A lysine on a helix, flanked by a methionine and a nearby tryptophan, marks our site on UPF0102 protein EON61_06340 from Alphaproteobacteria. What should an antibody Fv offer such a surface?

Target sequence: MRRLRERKGRRAENAAALWLQMKGYRILDRRARTPACEIDLIATKKNMLAFVEVKMRSRHETALESVTPGLRRRIEQAARIWTTSRHKLQNHNWRFDIVLMSPGRLPRHMPDAWRAEN

Starting design: VH: DVQLQQSGAELVRPGASVKLSCKASGYTFTSLGVHWVKQTPVHGLEWIGAIHPKYGFSAYSQKFKGKATKTADKSSSTAYMELRSLTSEDSAVYYCTIVTPDVDGFNYWGQGTLVTVSS VL: DIVMTQSPKSMSMSVGERVTLSCKASENVFNELSWYQQKPEQSPKLLIYGASTRHTGVPDRFTGSGSATDFTLTLSSVQAEDLADYYCGQGSAPPITFGAGTKLELK

Predicted starting complex, target first:
Amino acid sequence: MRRLRERKGRRAENAAALWLQMKGYRILDRRARTPACEIDLIATKKNMLAFVEVKMRSRHETALESVTPGLRRRIEQAARIWTTSRHKLQNHNWRFDIVLMSPGRLPRHMPDAWRAEN
Amino acid sequence: DVQLQQSGAELVRPGASVKLSCKASGYTFTSLGVHWVKQTPVHGLEWIGAIHPKYGFSAYSQKFKGKATKTADKSSSTAYMELRSLTSEDSAVYYCTIVTPDVDGFNYWGQGTLVTVSS
Amino acid sequence: DIVMTQSPKSMSMSVGERVTLSCKASENVFNELSWYQQKPEQSPKLLIYGASTRHTGVPDRFTGSGSATDFTLTLSSVQAEDLADYYCGQGSAPPITFGAGTKLELK
Repeated sequence: MRRLRERKGRRAENAAALWLQMKGYRILDRRARTPACEIDLIATKKNMLAFVEVKMRSRHETALESVTPGLRRRIEQAARIWTTSRHKLQNHNWRFDIVLMSPGRLPRHMPDAWRAEN
Repeated sequence: DVQLQQSGAELVRPGASVKLSCKASGYTFTSLGVHWVKQTPVHGLEWIGAIHPKYGFSAYSQKFKGKATKTADKSSSTAYMELRSLTSEDSAVYYCTIVTPDVDGFNYWGQGTLVTVSS
Repeated sequence: DIVMTQSPKSMSMSVGERVTLSCKASENVFNELSWYQQKPEQSPKLLIYGASTRHTGVPDRFTGSGSATDFTLTLSSVQAEDLADYYCGQGSAPPITFGAGTKLELK
């Protein structure tokens, strides 16, 4: 069961990454580990740096409800840690995105799903 | 000077196959997915699918699954789409198009290839 | 699939008039909405992306607005060169889908 869920999670994450790449994003990191949390995908397009949460749900609910305020703060902190050592990215505009994945459904990219100071 | 040069018009018989080409220049061919779009007066613009030359990933609209096969040749910077089992409903203009990293839309289009399926 | 509904289907205009075109999505597409212009015998041309960002070289008289499901393209003063078909397209979820278009004609 754990191995099957990890395989499904990796497939969903790979599908989300591929969809973003087809839309012209470049993937900078995957499953980026930091002391604060793990960021599912980090992508860039022009001067935009997107920190992406890939949510796998059996039902289509609002993505914001599925990402708790506590999790948002951890992702925001992880983004600061990840970006600190990457000087070329210091001038990029940050965006926090969600890609909602469901069995038998197409991915749904939700750009700018939340802002760090809200 | 990004350009997408498509192959010439095709007149084909029902049941045949046709292979359309889209030669890319002015950018790194393997860096971007190539999308294909069908246009008819009845249905307007319809996304067929895309292929990413670097990853070999192909995506198809469910409507076109089995009808269209997409490939890419890195050495010639050319994307191909083969349409098979042609019927009159396949008569259309077919475009190739890309999204470059600086925008969020199809900003470069080929000139289109007219496919006419006649009895 | 996300259905994109454009209105009106066509309209006749005089040079200098203000035009507003509508595009509605069957599901939330956020700001993943683009507008395209197509003149006879030509390929589509990107006008607006991200709902409201003008592509390079697009005149200021073109303004995109809206979000989520309701979008508009406004021409503040139509010129003869603006007579074309106009399509919206969404990029939020595959398959990428387009509206049926609005034809803008000279009166």

All structures here are computed, and each effect on binding is a model's judgement of the interface, not a measurement. The prefixes H: and L: mark the binder's heavy and light chains, and unprefixed residues are the target's. Numbering is sequential along each chain.

Initially, the heavy chain meets L18, Q21 and M22 on the helix and K45 on a strand. The light chain covers W19, K23 and the stretch from L106 to P111. Each round mutates the parent, the best design so far.

Problem: Is complex formation favoured or disfavoured by H:H52K, H:D102R and L:F30I together?

Solution: Strongly disfavoured, in the prediction. In the parent, H:H52 rests against M22, H:D102 grazes K46, and L:F30 lies across R108, M110 and P111. The variant cannot be placed reliably. Extra positive charge may suit this basic site poorly, but no single mutation can be blamed.

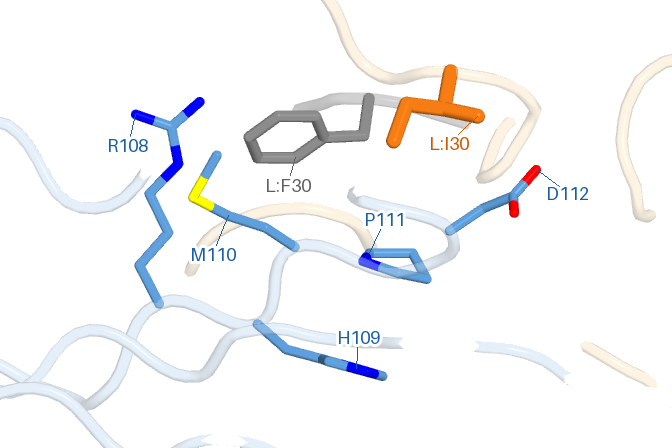
L:F30I beside R108 through D112, with the old side chain gray, the new one orange and target residues blue. Each close-up shows one of several predicted models, with close polar atoms joined by dashes; a bond that most other predictions lack is treated as absent in the text.

Problem: Would swapping the parent for the H:V103L, L:F30D and L:E32V variant improve our hit?

Solution: No, it is a predicted setback. L:D30 trades aromatic packing for a hydrogen bond to H60, L:V32 keeps P111 but cannot form the K23 salt bridge, and H:L103 loses the backbone hydrogen bond to K45. New heavy-chain contacts with M22, K46 and L106 apparently do not compensate.

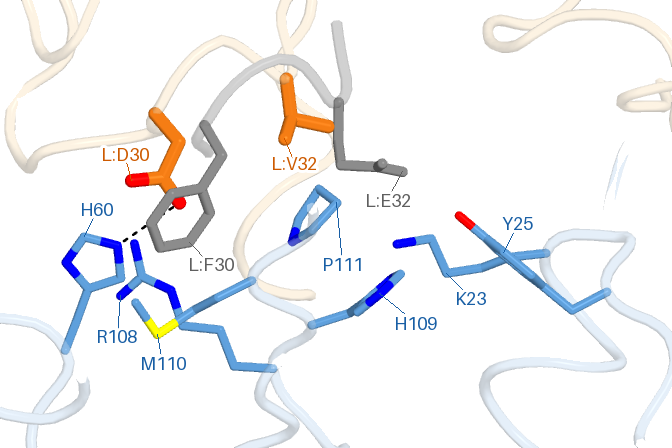
L:F30D and L:E32V with K23, H60 and R108 through P111.

Problem: How is binding affected by H:H35Y?

Solution: Negatively, the model says. Tyrosine keeps this CDR-H1 position's hydrogen bond to the M22 backbone and adds packing there. Meanwhile, W19 gains contact with H:F57 and loses it with L:I96, so the larger ring may disturb the neighbouring fit.

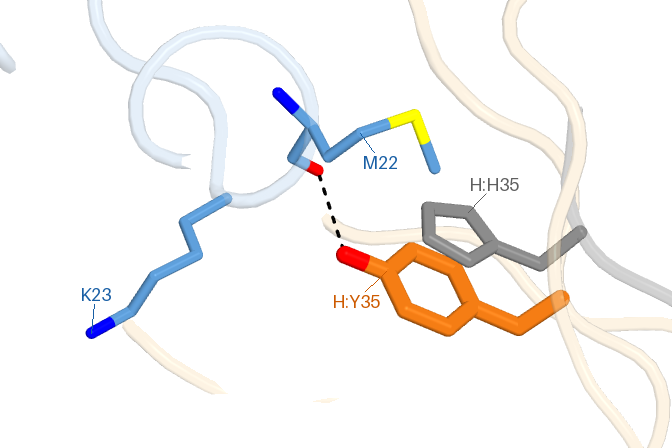
H:H35Y beside M22 and K23.

Problem: What consequence does L:I96L have for binding?

Solution: Predicted binding becomes weaker. Both isomers sit against W19 from CDR-L3, so the contacts do not explain the difference.

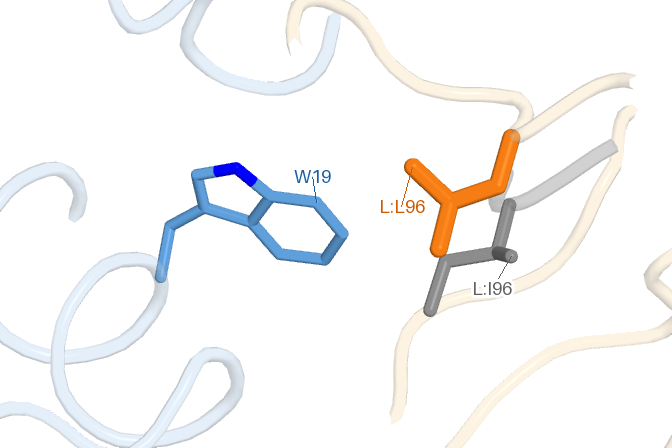
L:I96L beside W19.

Problem: Is the variant with H:Y55H, H:T100Y and H:P101Y worse at binding than the parent?

Solution: Yes, it is computed to be far worse. H:Y55 in CDR-H2 packs against Q21 and hydrogen-bonds to it, whereas histidine meets L18 instead. In CDR-H3, the old residues only skim the target, and the tyrosines add little: H:Y100 finds no lasting partner, and H:Y101 brushes G24 and R26. We cannot separate their costs.

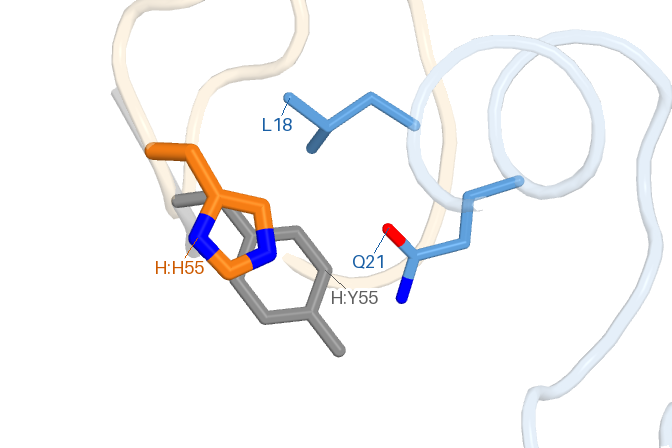
H:Y55H with L18 and Q21.

Problem: Does H:I51L reduce binding to the target?

Solution: No, predicted binding holds. Either side chain at this CDR-H2 position scarcely reaches M22, which probably explains the indifference. We keep the parent.

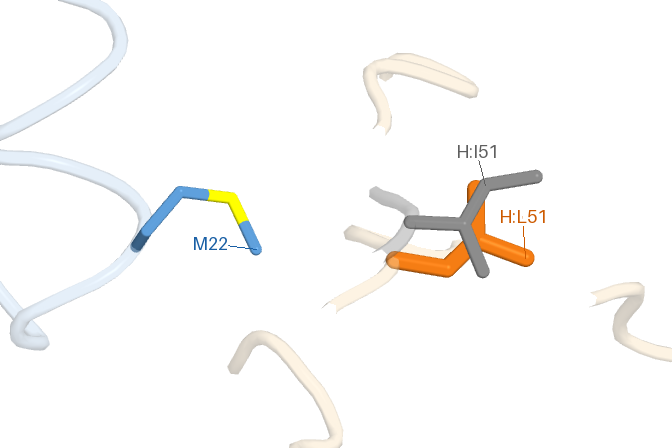
H:I51L near M22.

Problem: Is complex formation favoured or disfavoured by L:F30L?

Solution: Heavily disfavoured, as modelled. Phenylalanine in CDR-L1 spans R108, M110 and P111, while leucine reaches only M110. The hydrogen bonds from L:G91 to K23 and from L:S92 to H109 also disappear. In this parent, the ring seems to help seat the adjacent CDR-L3.

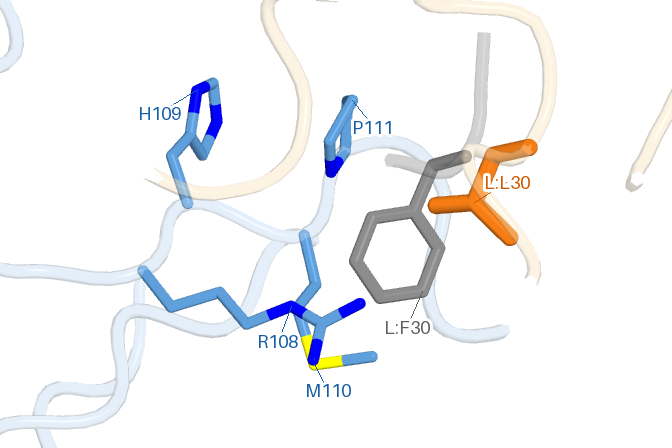
L:F30L with R108, H109, M110 and P111.

Problem: Would replacing the parent with the H:G33L variant improve our hit?

Solution: No, the prediction is a large setback. This CDR-H1 glycine lies just within reach of M22, and with leucine no dependable binding arrangement emerges. There may be no room for a bulky side chain.

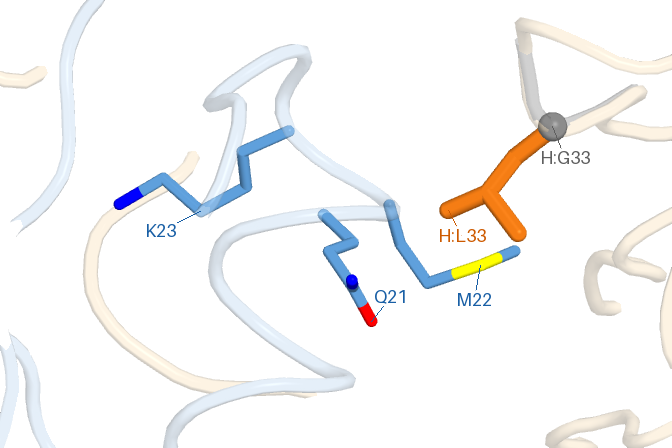
H:G33L laid onto the parent's pose, near Q21, M22 and K23.

Problem: How is binding affected by L:F30L, L:N31F and L:S92D?

Solution: Very negatively, by computation. In the parent, L:S92 hydrogen-bonds to W19 and H109, and L:N31 grazes P111. The variant's placement is too uncertain to read. L:F30L is already costly alone in this parent, so we learn little about its companions.

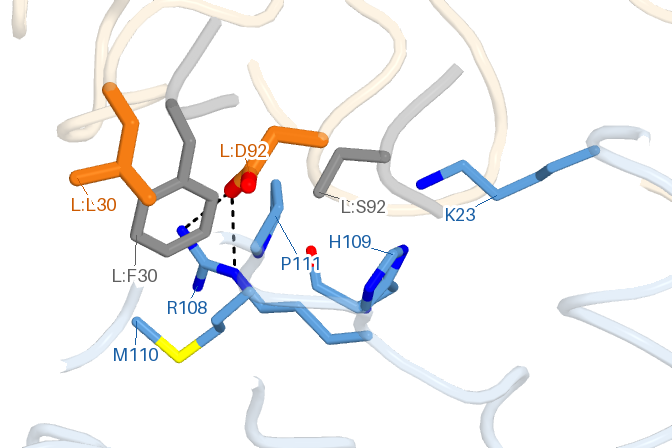
L:S92D and L:F30L with K23 and R108 through P111.

Problem: What does L:G91I do to binding?

Solution: Predicted binding becomes stronger. This CDR-L3 position keeps its backbone hydrogen bond to K23, and the new side chain packs against that same lysine. Lysine carries its charge on a hydrocarbon stalk, and covering the stalk plausibly supplies the gain. L:G91I joins the parent.

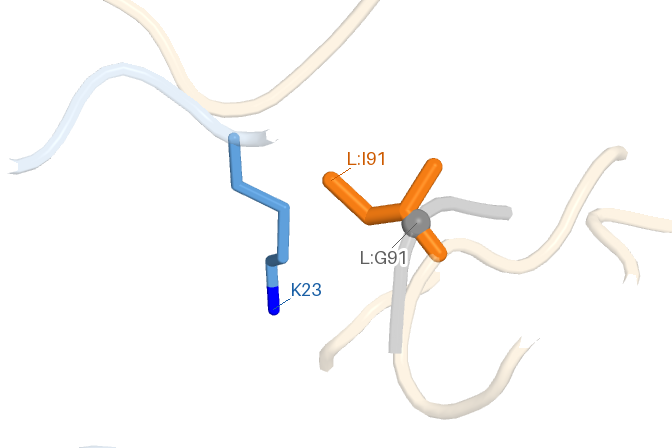
L:G91I beside K23.

Problem: Does the H:H35P, H:A50P and H:Y55F variant bind worse than the parent?

Solution: Yes, much worse in the model. The binder shifts on the target. Both prolines contact M22, which H:A50 only brushes, but the H:H35 hydrogen bond to its backbone is gone. H:F55 leaves Q21 and hardly reaches R30. Proline's constrained backbone may reshape this surface, though the mutations are not tested separately.

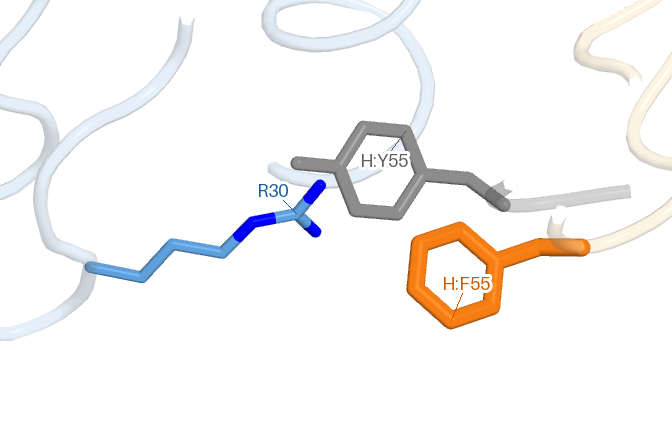
H:Y55F near R30, with the old binder laid onto the new pose.

Problem: Do L:S92G, L:P94R and L:I96L reduce binding?

Solution: Yes, they are predicted to reduce it sharply. The original residues all touch W19, with L:S92 also bonding to H109 and L:P94 meeting L106. No trustworthy complex emerges for the variant. Adding glycine and removing proline could loosen CDR-L3, and L:I96L already has a cost on its own.

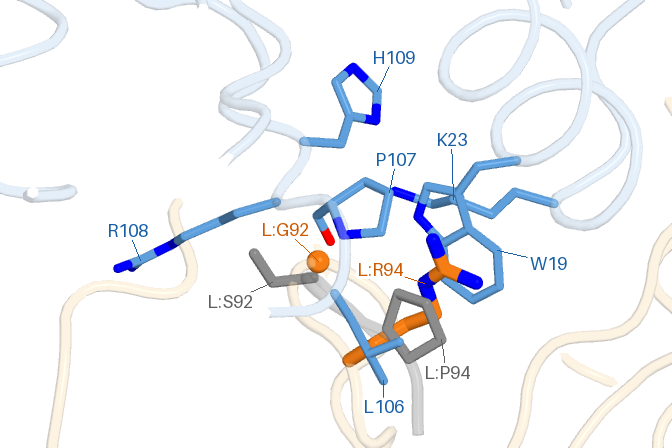
L:S92G and L:P94R with W19, K23 and L106 through H109.

Problem: Is complex formation favoured or disfavoured by L:E32L?

Solution: Neither; modelled formation is about the same. This CDR-L1 position gives up its salt bridge to K23, keeps P111 and adds packing against H109, while L:F30 picks up R108. The added packing may offset the lost charge pair. The parent stays.

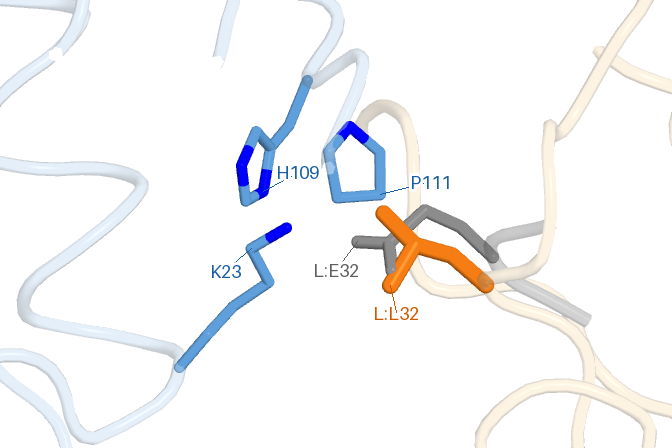
L:E32L with K23, H109 and P111.

Problem: Would swapping the parent for the L:A93G variant improve our hit?

Solution: Yes, it is a predicted improvement. Alanine leans on R108, whereas glycine only skims W19, P107 and R108, so direct contacts do not account for the gain. Perhaps glycine lets the CDR-L3 backbone settle more comfortably. We carry L:A93G forward.

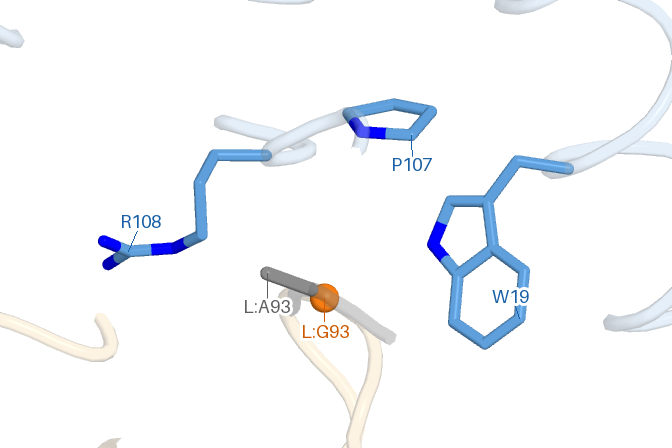
L:A93G near W19, P107 and R108.

Problem: How is binding affected by H:V99I, L:F30L and L:E32Q?

Solution: Positively, in the prediction. L:Q32 replaces the K23 salt bridge with a hydrogen bond, bonds to the H109 backbone, and lies against H109 and P111. H:I99 in CDR-H3 touches K23, as valine does. L:L30 keeps M110 but loses H109, and the L:P94 backbone gains a hydrogen bond to R108.

Notice that L:F30L, so damaging in the starting design, now belongs to a successful set. Its changed neighbours may make the ring dispensable, but we cannot credit any one mutation. All three enter the parent.

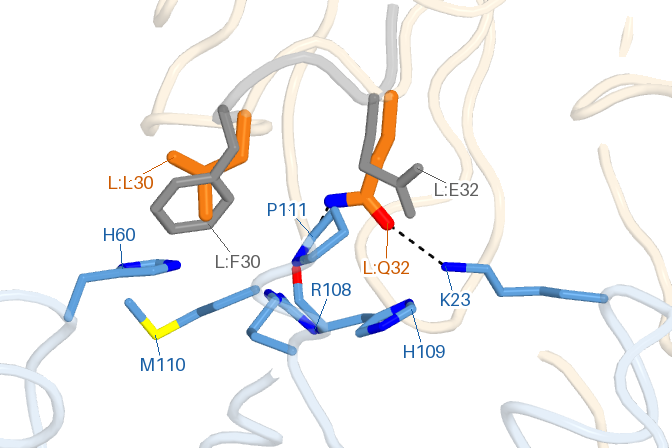
L:E32Q and L:F30L with K23, H60 and R108 through P111.

Problem: What consequence does H:H52L have for binding?

Solution: Essentially none is predicted. Leucine preserves this CDR-H2 position's packing against Q21 and M22 and extends it to L18, while L:Q32 loses its packing against H109. Wider local contact need not mean a better design, and the parent stands.

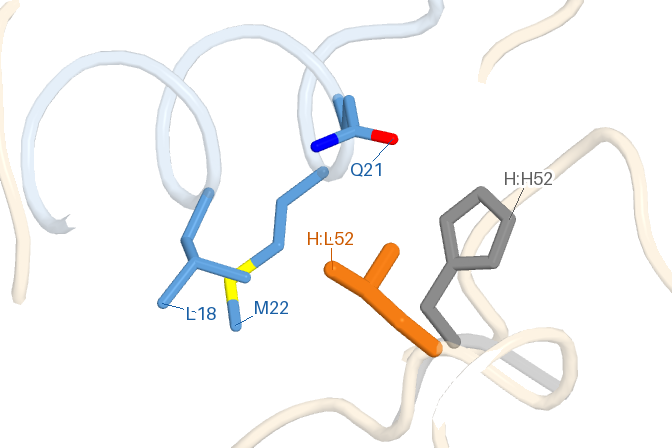
H:H52L with L18, Q21 and M22.

The best design overall carries H:V99I, L:F30L, L:E32Q, L:G91I and L:A93G. It is predicted to bind far better than the start, with a confidently modelled interface.

Final design: VH: DVQLQQSGAELVRPGASVKLSCKASGYTFTSLGVHWVKQTPVHGLEWIGAIHPKYGFSAYSQKFKGKATKTADKSSSTAYMELRSLTSEDSAVYYCTIITPDVDGFNYWGQGTLVTVSS VL: DIVMTQSPKSMSMSVGERVTLSCKASENVLNQLSWYQQKPEQSPKLLIYGASTRHTGVPDRFTGSGSATDFTLTLSSVQAEDLADYYCGQISGPPITFGAGTKLELK

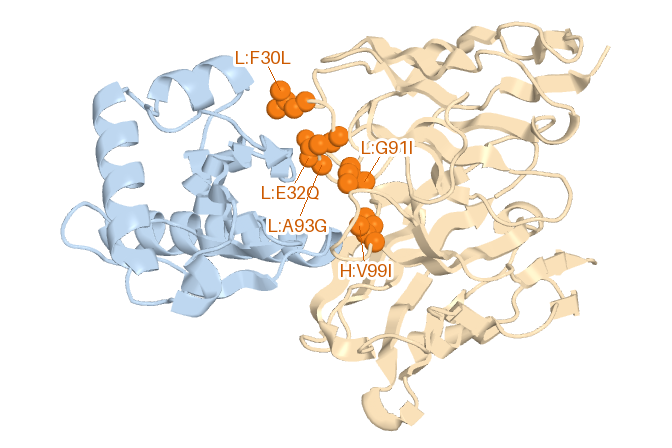
The whole final complex, with the target pale blue, the binder pale orange and side chains that differ from the start as orange spheres.

So what does this target want? Around K23, the predictions favour branched hydrophobic side chains, L:I91 and H:I99, with the direct evidence belonging to L:I91. A salt bridge there appears optional, since neutral L:Q32 links K23 to H109 in the best design. Along W19 and the strand from P107 to M110, they favour the backbone hydrogen bonds of L:S92, glycine at L:93, and packing from L:P94 and L:I96. Position L:30 offers M110 a hydrophobic side chain, with leucine succeeding only alongside other changes.

On the heavy chain, the favoured design keeps H:H35 bonded to the M22 backbone, H:Y55 against Q21 and H:F57 against L18, while the H:V103 backbone and acidic H:D104 hold K45. Position H:52 accepts histidine or leucine.

The predictions argue against bulk at H:33, tyrosine at H:35, leucine at L:96, and removing the L:30 ring on its own from the starting design. More tentatively, because these come only in combinations, they discourage added positive charges, prolines facing M22 and extra tyrosines in CDR-H3.